# Substitutions in a nanobody against a Nocardia IPT/TIG domain-containing protein

The target is an IPT/TIG domain-containing protein from Nocardia.

Target sequence, possibly a single domain of the protein: MAPVLTSLSPASGPATTFSSVVITGSGFSNVGPLSVFFGTKATTFTIDSDTQITAISPTGTGTVQVTVKAELDGTSNGLPFTYV

Starting nanobody, numbered sequentially and not by an antibody scheme: QVQLQESGGGLVQPGGSLRLSCAASGFTLSEYTVYWVRQAPEKGLEWVSTIDGKGGRPYYKDSVKGRFTVSRDNAKNTLYLQMNSLKPEDAAQYYCARNRPYYDEGFYRGQGTQVTVSS

Here is the predicted structure of the unmutated complex.
Amino acid sequence: MAPVLTSLSPASGPATTFSSVVITGSGFSNVGPLSVFFGTKATTFTIDSDTQITAISPTGTGTVQVTVKAELDGTSNGLPFTYV
Amino acid sequence: QVQLQESGGGLVQPGGSLRLSCAASGFTLSEYTVYWVRQAPEKGLEWVSTIDGKGGRPYYKDSVKGRFTVSRDNAKNTLYLQMNSLKPEDAAQYYCARNRPYYDEGFYRGQGTQVTVSS
């Protein structure tokens, strides 16, 4: 089953620097390989638990969809992240 | 360019042990989440183990917990999978894998290394 995302904390961040975003959801720890996307940009992350990923927001503009893709199980729903 | 090269497979008896290696080039292993996946004949790719980037936290498929250990040697930029108490169901082609940035599908992997378990 694809991962499911329920929230981002924070759901916004700086356009020109990197910051930490906690992604809450389910299905993170027993799937693989994972990628985390802010829009079309992949980023660095750690899998904290089956329900939590900590990711680094890349630079960007506007509002993008954050998704988690499991290559063998599919791509999650999106959650909006707004660059300020 | 990103490359991964698996080695260390072979033939073992049930209950035996093997250690697989994954030599990485073109990226720093400790900066990425890296995976072990495997494929047996007539089965799809199956996730086996994960090690996250800088934190090095491992995750395992339930059926291999307690038997397999993922680790890395940052000086050699090499990932390892220590496989103990091997069972016939562990027989497969094993690959190490990393995500591909800016692509809709796929991941980097090598050619794989074969693990065969038979008496």
């Amino acid at each position: 089953m694809a991962p499911v995302l329920t929230s981002l904390s924070p759901a916004s961040g700086p356009a020109t620097t990197f910051s930490s975003v906690v992604i809450t959801g389910s299905g993170f720890s027993n799937v693989g390989p994972l990628s985390v996307f802010f829009g079309t940009k992949a980023t660095t992350f750690t899998i904290d638990s089956d329900t939590q990923i900590t990711a680094i927001s890349p630079t960007g503009t506007g509002t993008v969809q954050v998704t988690v893709k499991a290559e063998l199980d599919g791509t999650s729903n999106g959650l909006p992240f707004t660059y300020v | 360019q990103v490359q991964l090269q698996e080695s260390g497979g072979g033939l073992v008896q049930p209950g035996g042990s093997l250690r697989l290696s994954c030599a990485a080039s073109g990226f720093t292993l400790s900066e990425y989440t890296v995976y072990w996946v495997r494929q047996a004949p007539e089965k799809g790719l199956e996730w086996v183990s994960t090690i996250d980037g800088k934190g090095g936290r491992p995750y395992y498929k339930d059926s291999v917990k307690g038997r397999f250990t993922v680790s890395r040697d940052n000086a050699k930029n090499t990932l390892y999978l220590q496989m103990n108490s091997l069972k016939p169901e562990d027989a497969a082609q094993y690959y190490c894998a990393r995500n591909r940035p800016y692509y809709d599908e796929g991941f980097y992997r090598g050619q794989g290394t074969q693990v065969t378990v038979s008496s």

All structures and all gains or losses in binding are computed predictions, and none has been checked by experiment.

## 1. Tyr35Leu

Tyr35, in the binder's CDR1, rests against Gly32 and Pro33 in a target loop. The leucine variant ranks worse than the starting design. It cannot be placed reliably on the target, so its contacts are unknown. A flat ring probably covers this glycine-proline surface better than a branched side chain does.

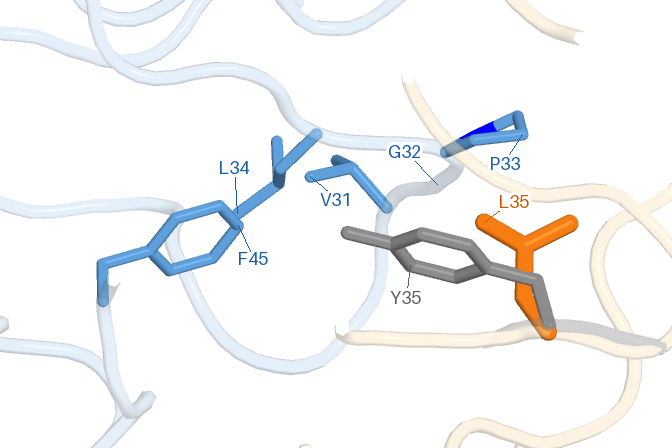
Tyr35Leu laid onto the earlier pose, with the old side chain gray, the new one orange and target residues, including Gly32 and Pro33, blue. In every panel, a dashed line is a polar contact in that particular model; a bond that most other predictions lack is treated as absent in the text.

## 2. Tyr35Ile

Isoleucine now replaces the same ring over target Gly32 and Pro33. The predicted effect is negative, again without a dependable pose. Hydrophobicity alone appears insufficient at this position.

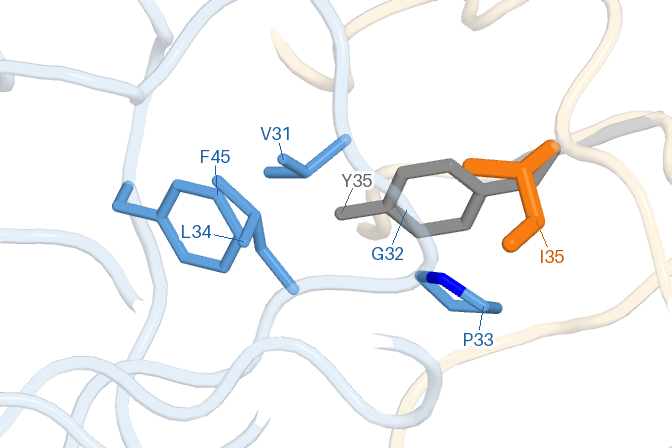
Tyr35Ile laid onto the earlier pose, near target Gly32, Pro33 and Leu34.

## 3. Gly106Arg

In CDR3, the backbone of binder Gly106 hydrogen-bonds to target Glu71. With arginine, the ranking is essentially unchanged, and glycine stays. Although its charge could complement the glutamate, arginine makes no lasting target contact. The contacts do not explain why losing the backbone bond costs so little.

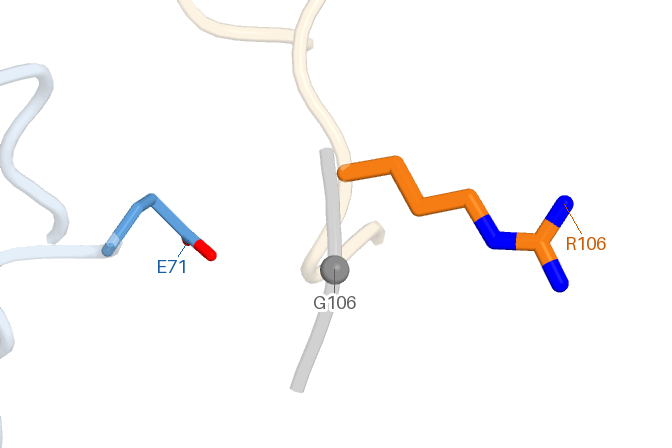
Gly106Arg beside target Glu71.

## 4. Ala97Phe/Glu105Ile

Both binder positions lie in CDR3, where Ala97 grazes target Pro33 and Glu105 brushes target Lys69 and Glu71. The pair scores below the starting design. No trustworthy pose emerges. Phenylalanine may be too bulky for the alanine's space, but the two effects cannot be separated.

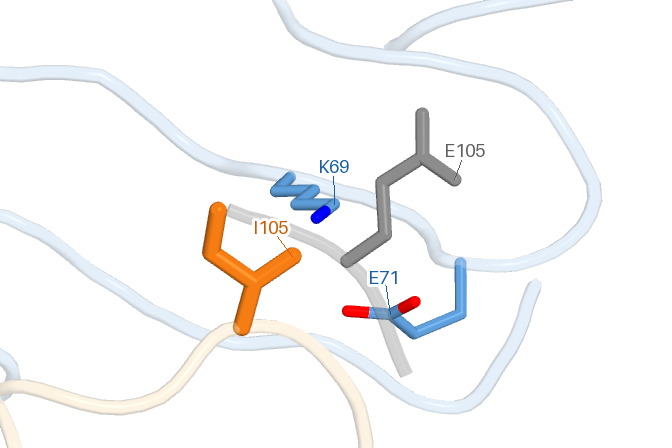
Glu105Ile laid onto the earlier pose, with target Lys69 and Glu71.

## 5. Gly55Asn

Gly55, in the binder's CDR2, has no consistent contact with the target. Asparagine ranks far better, and this variant becomes the best design so far.

Asn55 hydrogen-bonds to the backbone of Ile47 in a target strand. Binder Asp52 gains a bond to that residue's backbone too, binder Lys54 packs against target Thr46, and binder Asn99 bonds to target Ser35. An amide can both donate and accept hydrogen bonds, so it plausibly anchors CDR2 to the strand and helps other contacts form.

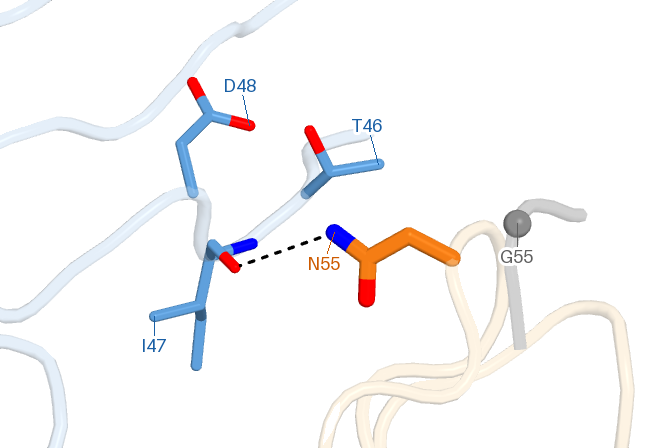
Gly55Asn with target Thr46, Ile47 and Asp48.

## 6. Tyr35Arg

In the best design so far, binder Tyr35 covers target Gly32 and Pro33 and also hydrogen-bonds to the backbone of Leu34. Arginine has a strongly negative predicted effect and leaves the pose uncertain. It can donate hydrogen bonds, but a flexible, charged chain is probably a poor substitute for the ring on this uncharged patch.

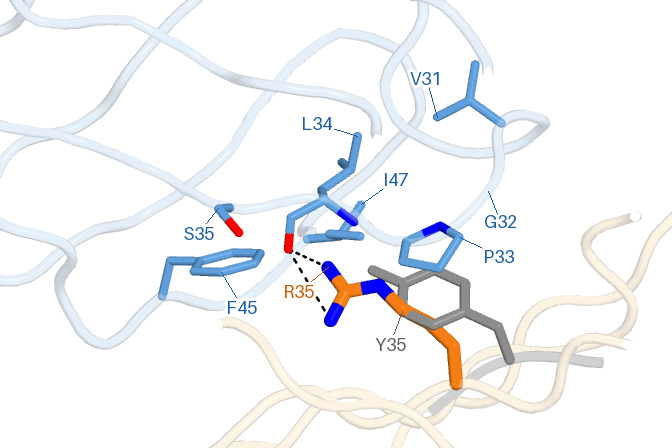
Tyr35Arg with target residues including Gly32, Pro33 and Leu34.

## 7. Phe107Tyr

Phe107, in the binder's CDR3, lies against target Pro33, Glu71 and Leu72. Tyrosine adds a hydroxyl to its ring. The variant scores far below the best design so far, and no reliable complex is modelled. The hydroxyl may lack room, or may be buried without a partner.

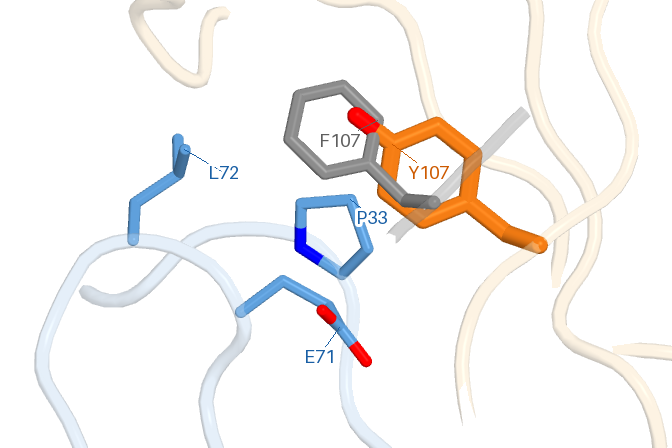
Phe107Tyr among target Pro33, Glu71 and Leu72.

## 8. Thr33Glu

Binder Thr33, in CDR1, lightly touches target Phe45 and Ile47. Glutamate here ranks far worse. Its placement is unresolved, but a longer, charged side chain would be expected to fit poorly beside these hydrophobic residues.

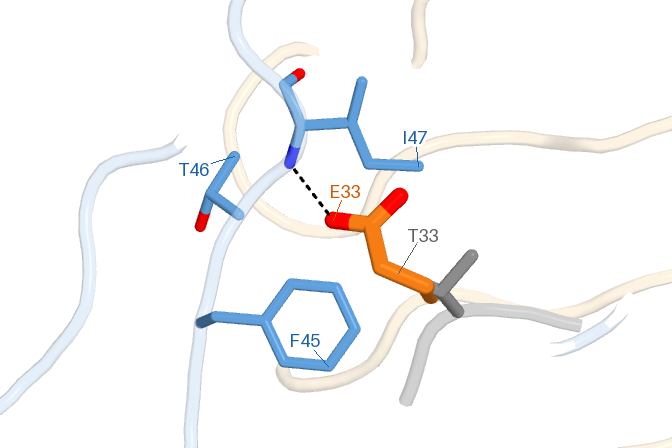
Thr33Glu near target Phe45, Thr46 and Ile47.

## 9. Tyr59Thr

From CDR2, binder Tyr59 packs against target Ser29 and Ile47 and hydrogen-bonds to the Ile47 backbone. The predicted effect of threonine is large and negative, with no credible pose. Threonine retains a hydroxyl but probably cannot carry it far enough or replace the ring's surface.

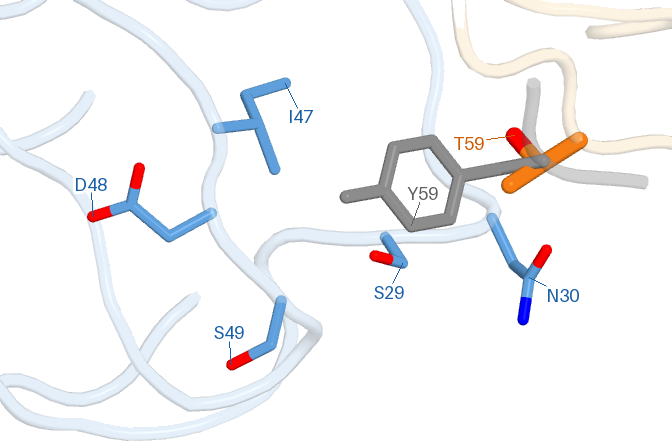
Tyr59Thr with target residues including Ser29 and Ile47.

## 10. Leu29Phe/Arg57Lys

Binder Leu29, in CDR1, makes no persistent target contact, while Arg57, in CDR2, hydrogen-bonds to the backbone of target Asp48. Together the substitutions score far above the best design so far, and both are carried forward.

Lys57 keeps the bond and adds packing against Asp48, whereas Phe29 still has no regular target partner. In CDR3, Asn99 gains packing against target Leu34 and a bond to its backbone, and Pro101 replaces Tyr103 against target Phe37. Lysine may fit the strand better, or phenylalanine may support the binder's loops from within. Neither can be credited alone.

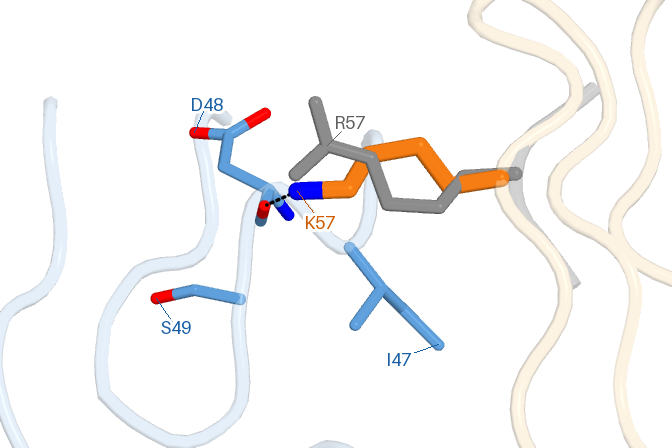
Arg57Lys beside target Ile47, Asp48 and Ser49.

## 11. Tyr35Trp/Pro101Leu

Binder Tyr35 contacts target Gly32, Pro33 and the Leu34 backbone, and Pro101 in CDR3 sits against target Phe37 and Ala42. The variant ranks about level with the best design so far and is not kept.

Trp35 packs along target Gly32 to Leu34 and bonds to the backbones of Val31 and Gly32. Leu101 only skims target Ala42. Binder Arg100 and Tyr103 gain contacts, while Asn99 and Tyr102 lose some. Position 35 seems to accept another aromatic hydrogen-bond donor, although one substitution could be offsetting the other.

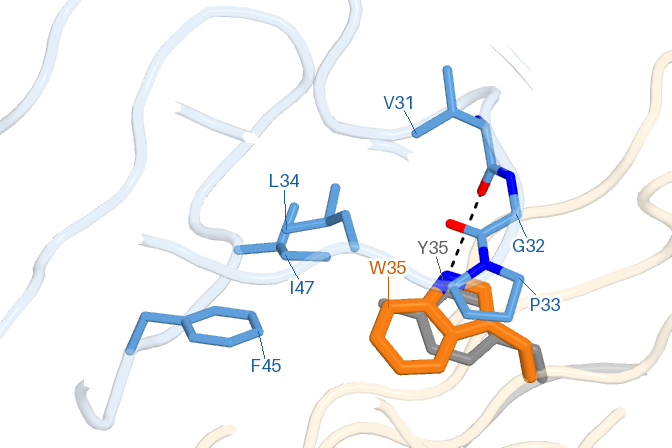
Tyr35Trp with target residues including Val31, Gly32, Pro33 and Leu34.

## 12. Asn55Asp

Binder Asn55 hydrogen-bonds to the backbone of target Ile47. Aspartate, of nearly the same shape, ranks far worse. Position 55 loses its hold on the target, and binder Tyr102 loses its bond to the backbone of target Ala42. Asparagine probably donates to a backbone carbonyl, which a charged carboxylate cannot do.

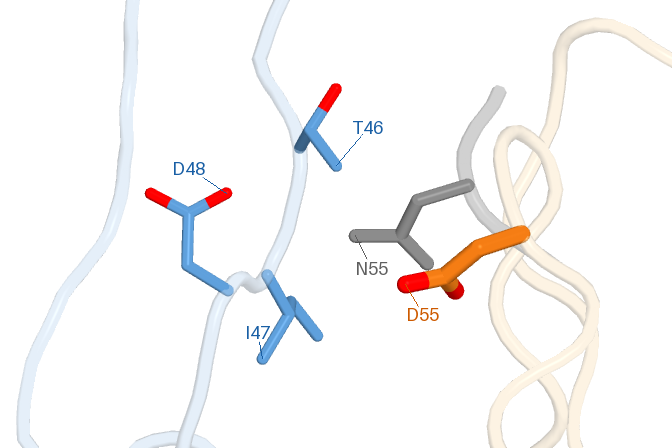
Asn55Asp with target Thr46, Ile47 and Asp48.

## 13. Thr33Ala

Binder Thr33 now makes only a glancing contact with target Ile47. The predicted effect of alanine is positive, and it joins the best design so far. Ala33 touches Ile47 just as lightly, but binder Asp52 now packs against that residue. A smaller side chain may let CDR2 settle closer, which also fits the poor result with glutamate.

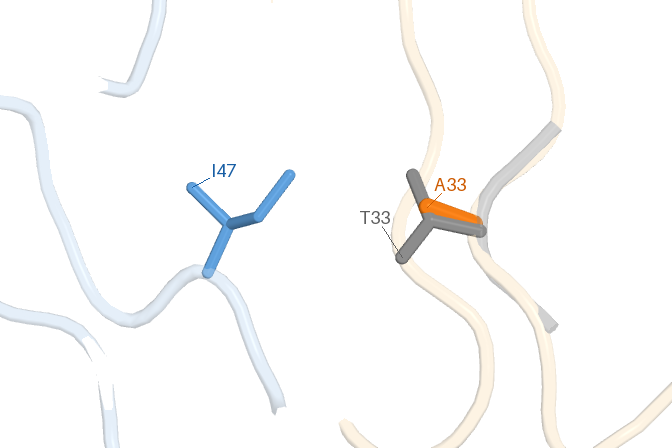
Thr33Ala next to target Ile47.

## 14. Asn55His

Histidine replaces the binder asparagine that bonds to the backbone of target Ile47. This variant scores far below the best design so far.

His55 finds no stable partner. Binder Trp47, Asp52 and Tyr59 lose contacts with target Ser29, Ile47 and Asp48, respectively, though binder Tyr103 regains target Phe37. Histidine can donate a hydrogen bond, so the site apparently needs asparagine's size and geometry as well.

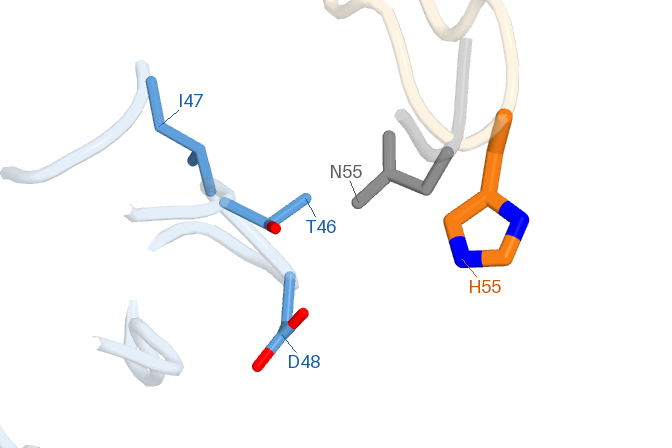
Asn55His with target Thr46, Ile47 and Asp48.

## 15. Tyr59Asn

Binder Tyr59 now packs against target Ser29, Ile47 and Ser49 and bonds to the backbone from Ile47 through Ser49. With asparagine, the design ranks far worse.

Only the Ser29 contact survives at this position. Binder Asp52 also loses its packing against target Thr46 and Ile47, as does binder Pro101 against target Phe37. Like threonine, asparagine seems too short to bridge the target's loop and strand.

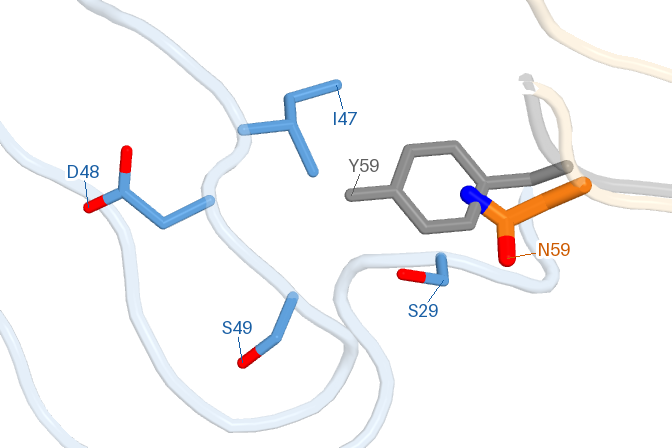
Tyr59Asn with target Ser29, Ile47, Asp48 and Ser49.

## 16. Asn99Leu

Asn99, in the binder's CDR3, lies against target Leu34 and hydrogen-bonds to its backbone and to Ser35. The predicted effect of leucine is strongly negative, and the pose cannot be assigned with confidence. Leucine is similar in size but nonpolar, so the missing hydrogen bonds are the likely cause.

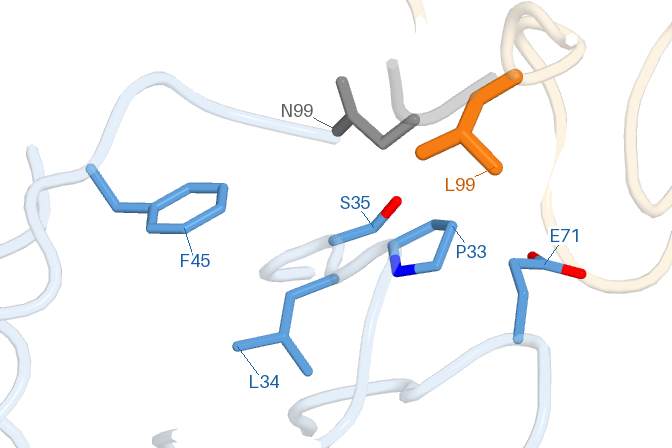
Asn99Leu with target residues including Leu34 and Ser35.

## 17. Glu105Leu

Binder Glu105 makes marginal contact with target Lys69 and Glu71. Leucine leaves the ranking much as it was and is not adopted. It has no sustained target contact, while binder Phe107 picks up packing against target Leu72. Position 105 appears to contribute little. This casts suspicion on Ala97Phe in variant 4, though isoleucine need not behave like leucine.

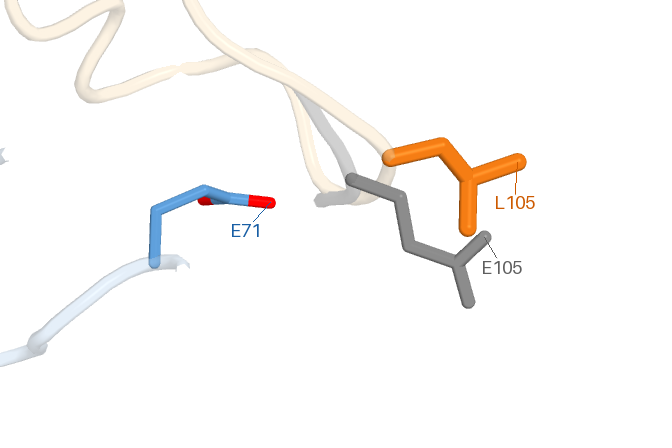
Glu105Leu near target Glu71.

## 18. Tyr35Phe

Phenylalanine removes the hydroxyl from binder Tyr35, which covers target Gly32 and Pro33 and bonds to the Leu34 backbone. The variant scores below the best design so far.

The ring packs along target Gly32 to Leu34, but the hydrogen bond is gone. Binder Trp47 and Tyr59 also lose bonds to the backbones of target Val31 and Asp48, respectively, and packing shifts elsewhere. The ring seems to preserve the pose, while the hydroxyl probably helps fix its alignment.

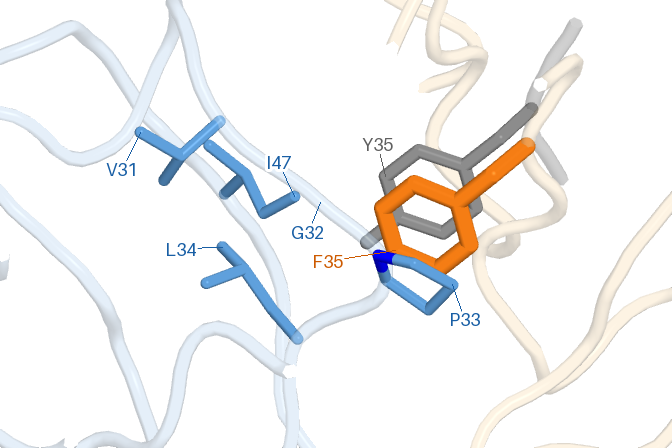
Tyr35Phe with target residues including Gly32, Pro33 and Leu34.

## The final design and what the target wants

The best design overall is variant 13, which carries Leu29Phe/Thr33Ala/Gly55Asn/Arg57Lys. It ranks far better than the start, and its interface is predicted with confidence.

Final sequence: QVQLQESGGGLVQPGGSLRLSCAASGFTFSEYAVYWVRQAPEKGLEWVSTIDGKNGKPYYKDSVKGRFTVSRDNAKNTLYLQMNSLKPEDAAQYYCARNRPYYDEGFYRGQGTQVTVSS

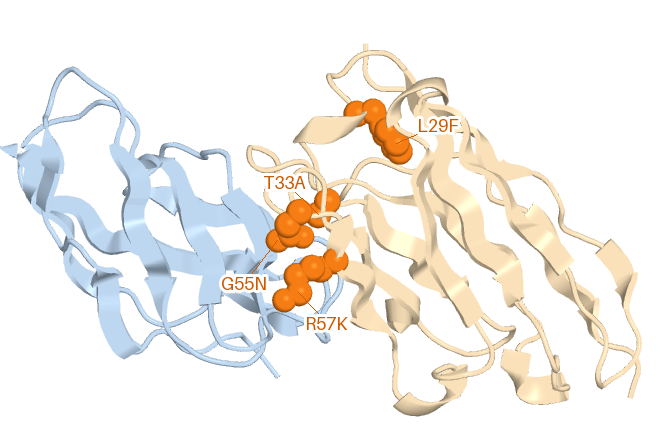
The final complex, with the target pale blue, the binder pale orange and the side chains that differ from the start as orange spheres.

The predictions favor a binder whose side chains hydrogen-bond to the target's backbone. Along target Thr46 to Ser49, CDR2 does this through Asp52, Asn55, Lys57 and Tyr59, with packing from Lys54. Position 55 does best with a neutral amide, and position 59 with tyrosine's ring and reach. Small alanine is preferred at binder position 33. Phe29 and Lys57 are supported only as a pair.

Around target Ser29 to Ser35, the predictions favor an aromatic hydrogen-bond donor at binder position 35, asparagine at 99 and phenylalanine at 107, alongside framework Trp47. Binder Pro101 and Tyr102 cover target Phe37 and Ala42. Binder Leu45 meets target Leu72, and the backbones of binder Asp104 and Gly106 bond to target Lys69 and Glu71.

In the binder, the predictions argue against aliphatic or charged residues at 35, glutamate at 33, aspartate or histidine at 55, short side chains at 59 and leucine at 99. They also disfavor removing the hydroxyl at 35 or adding one at 107.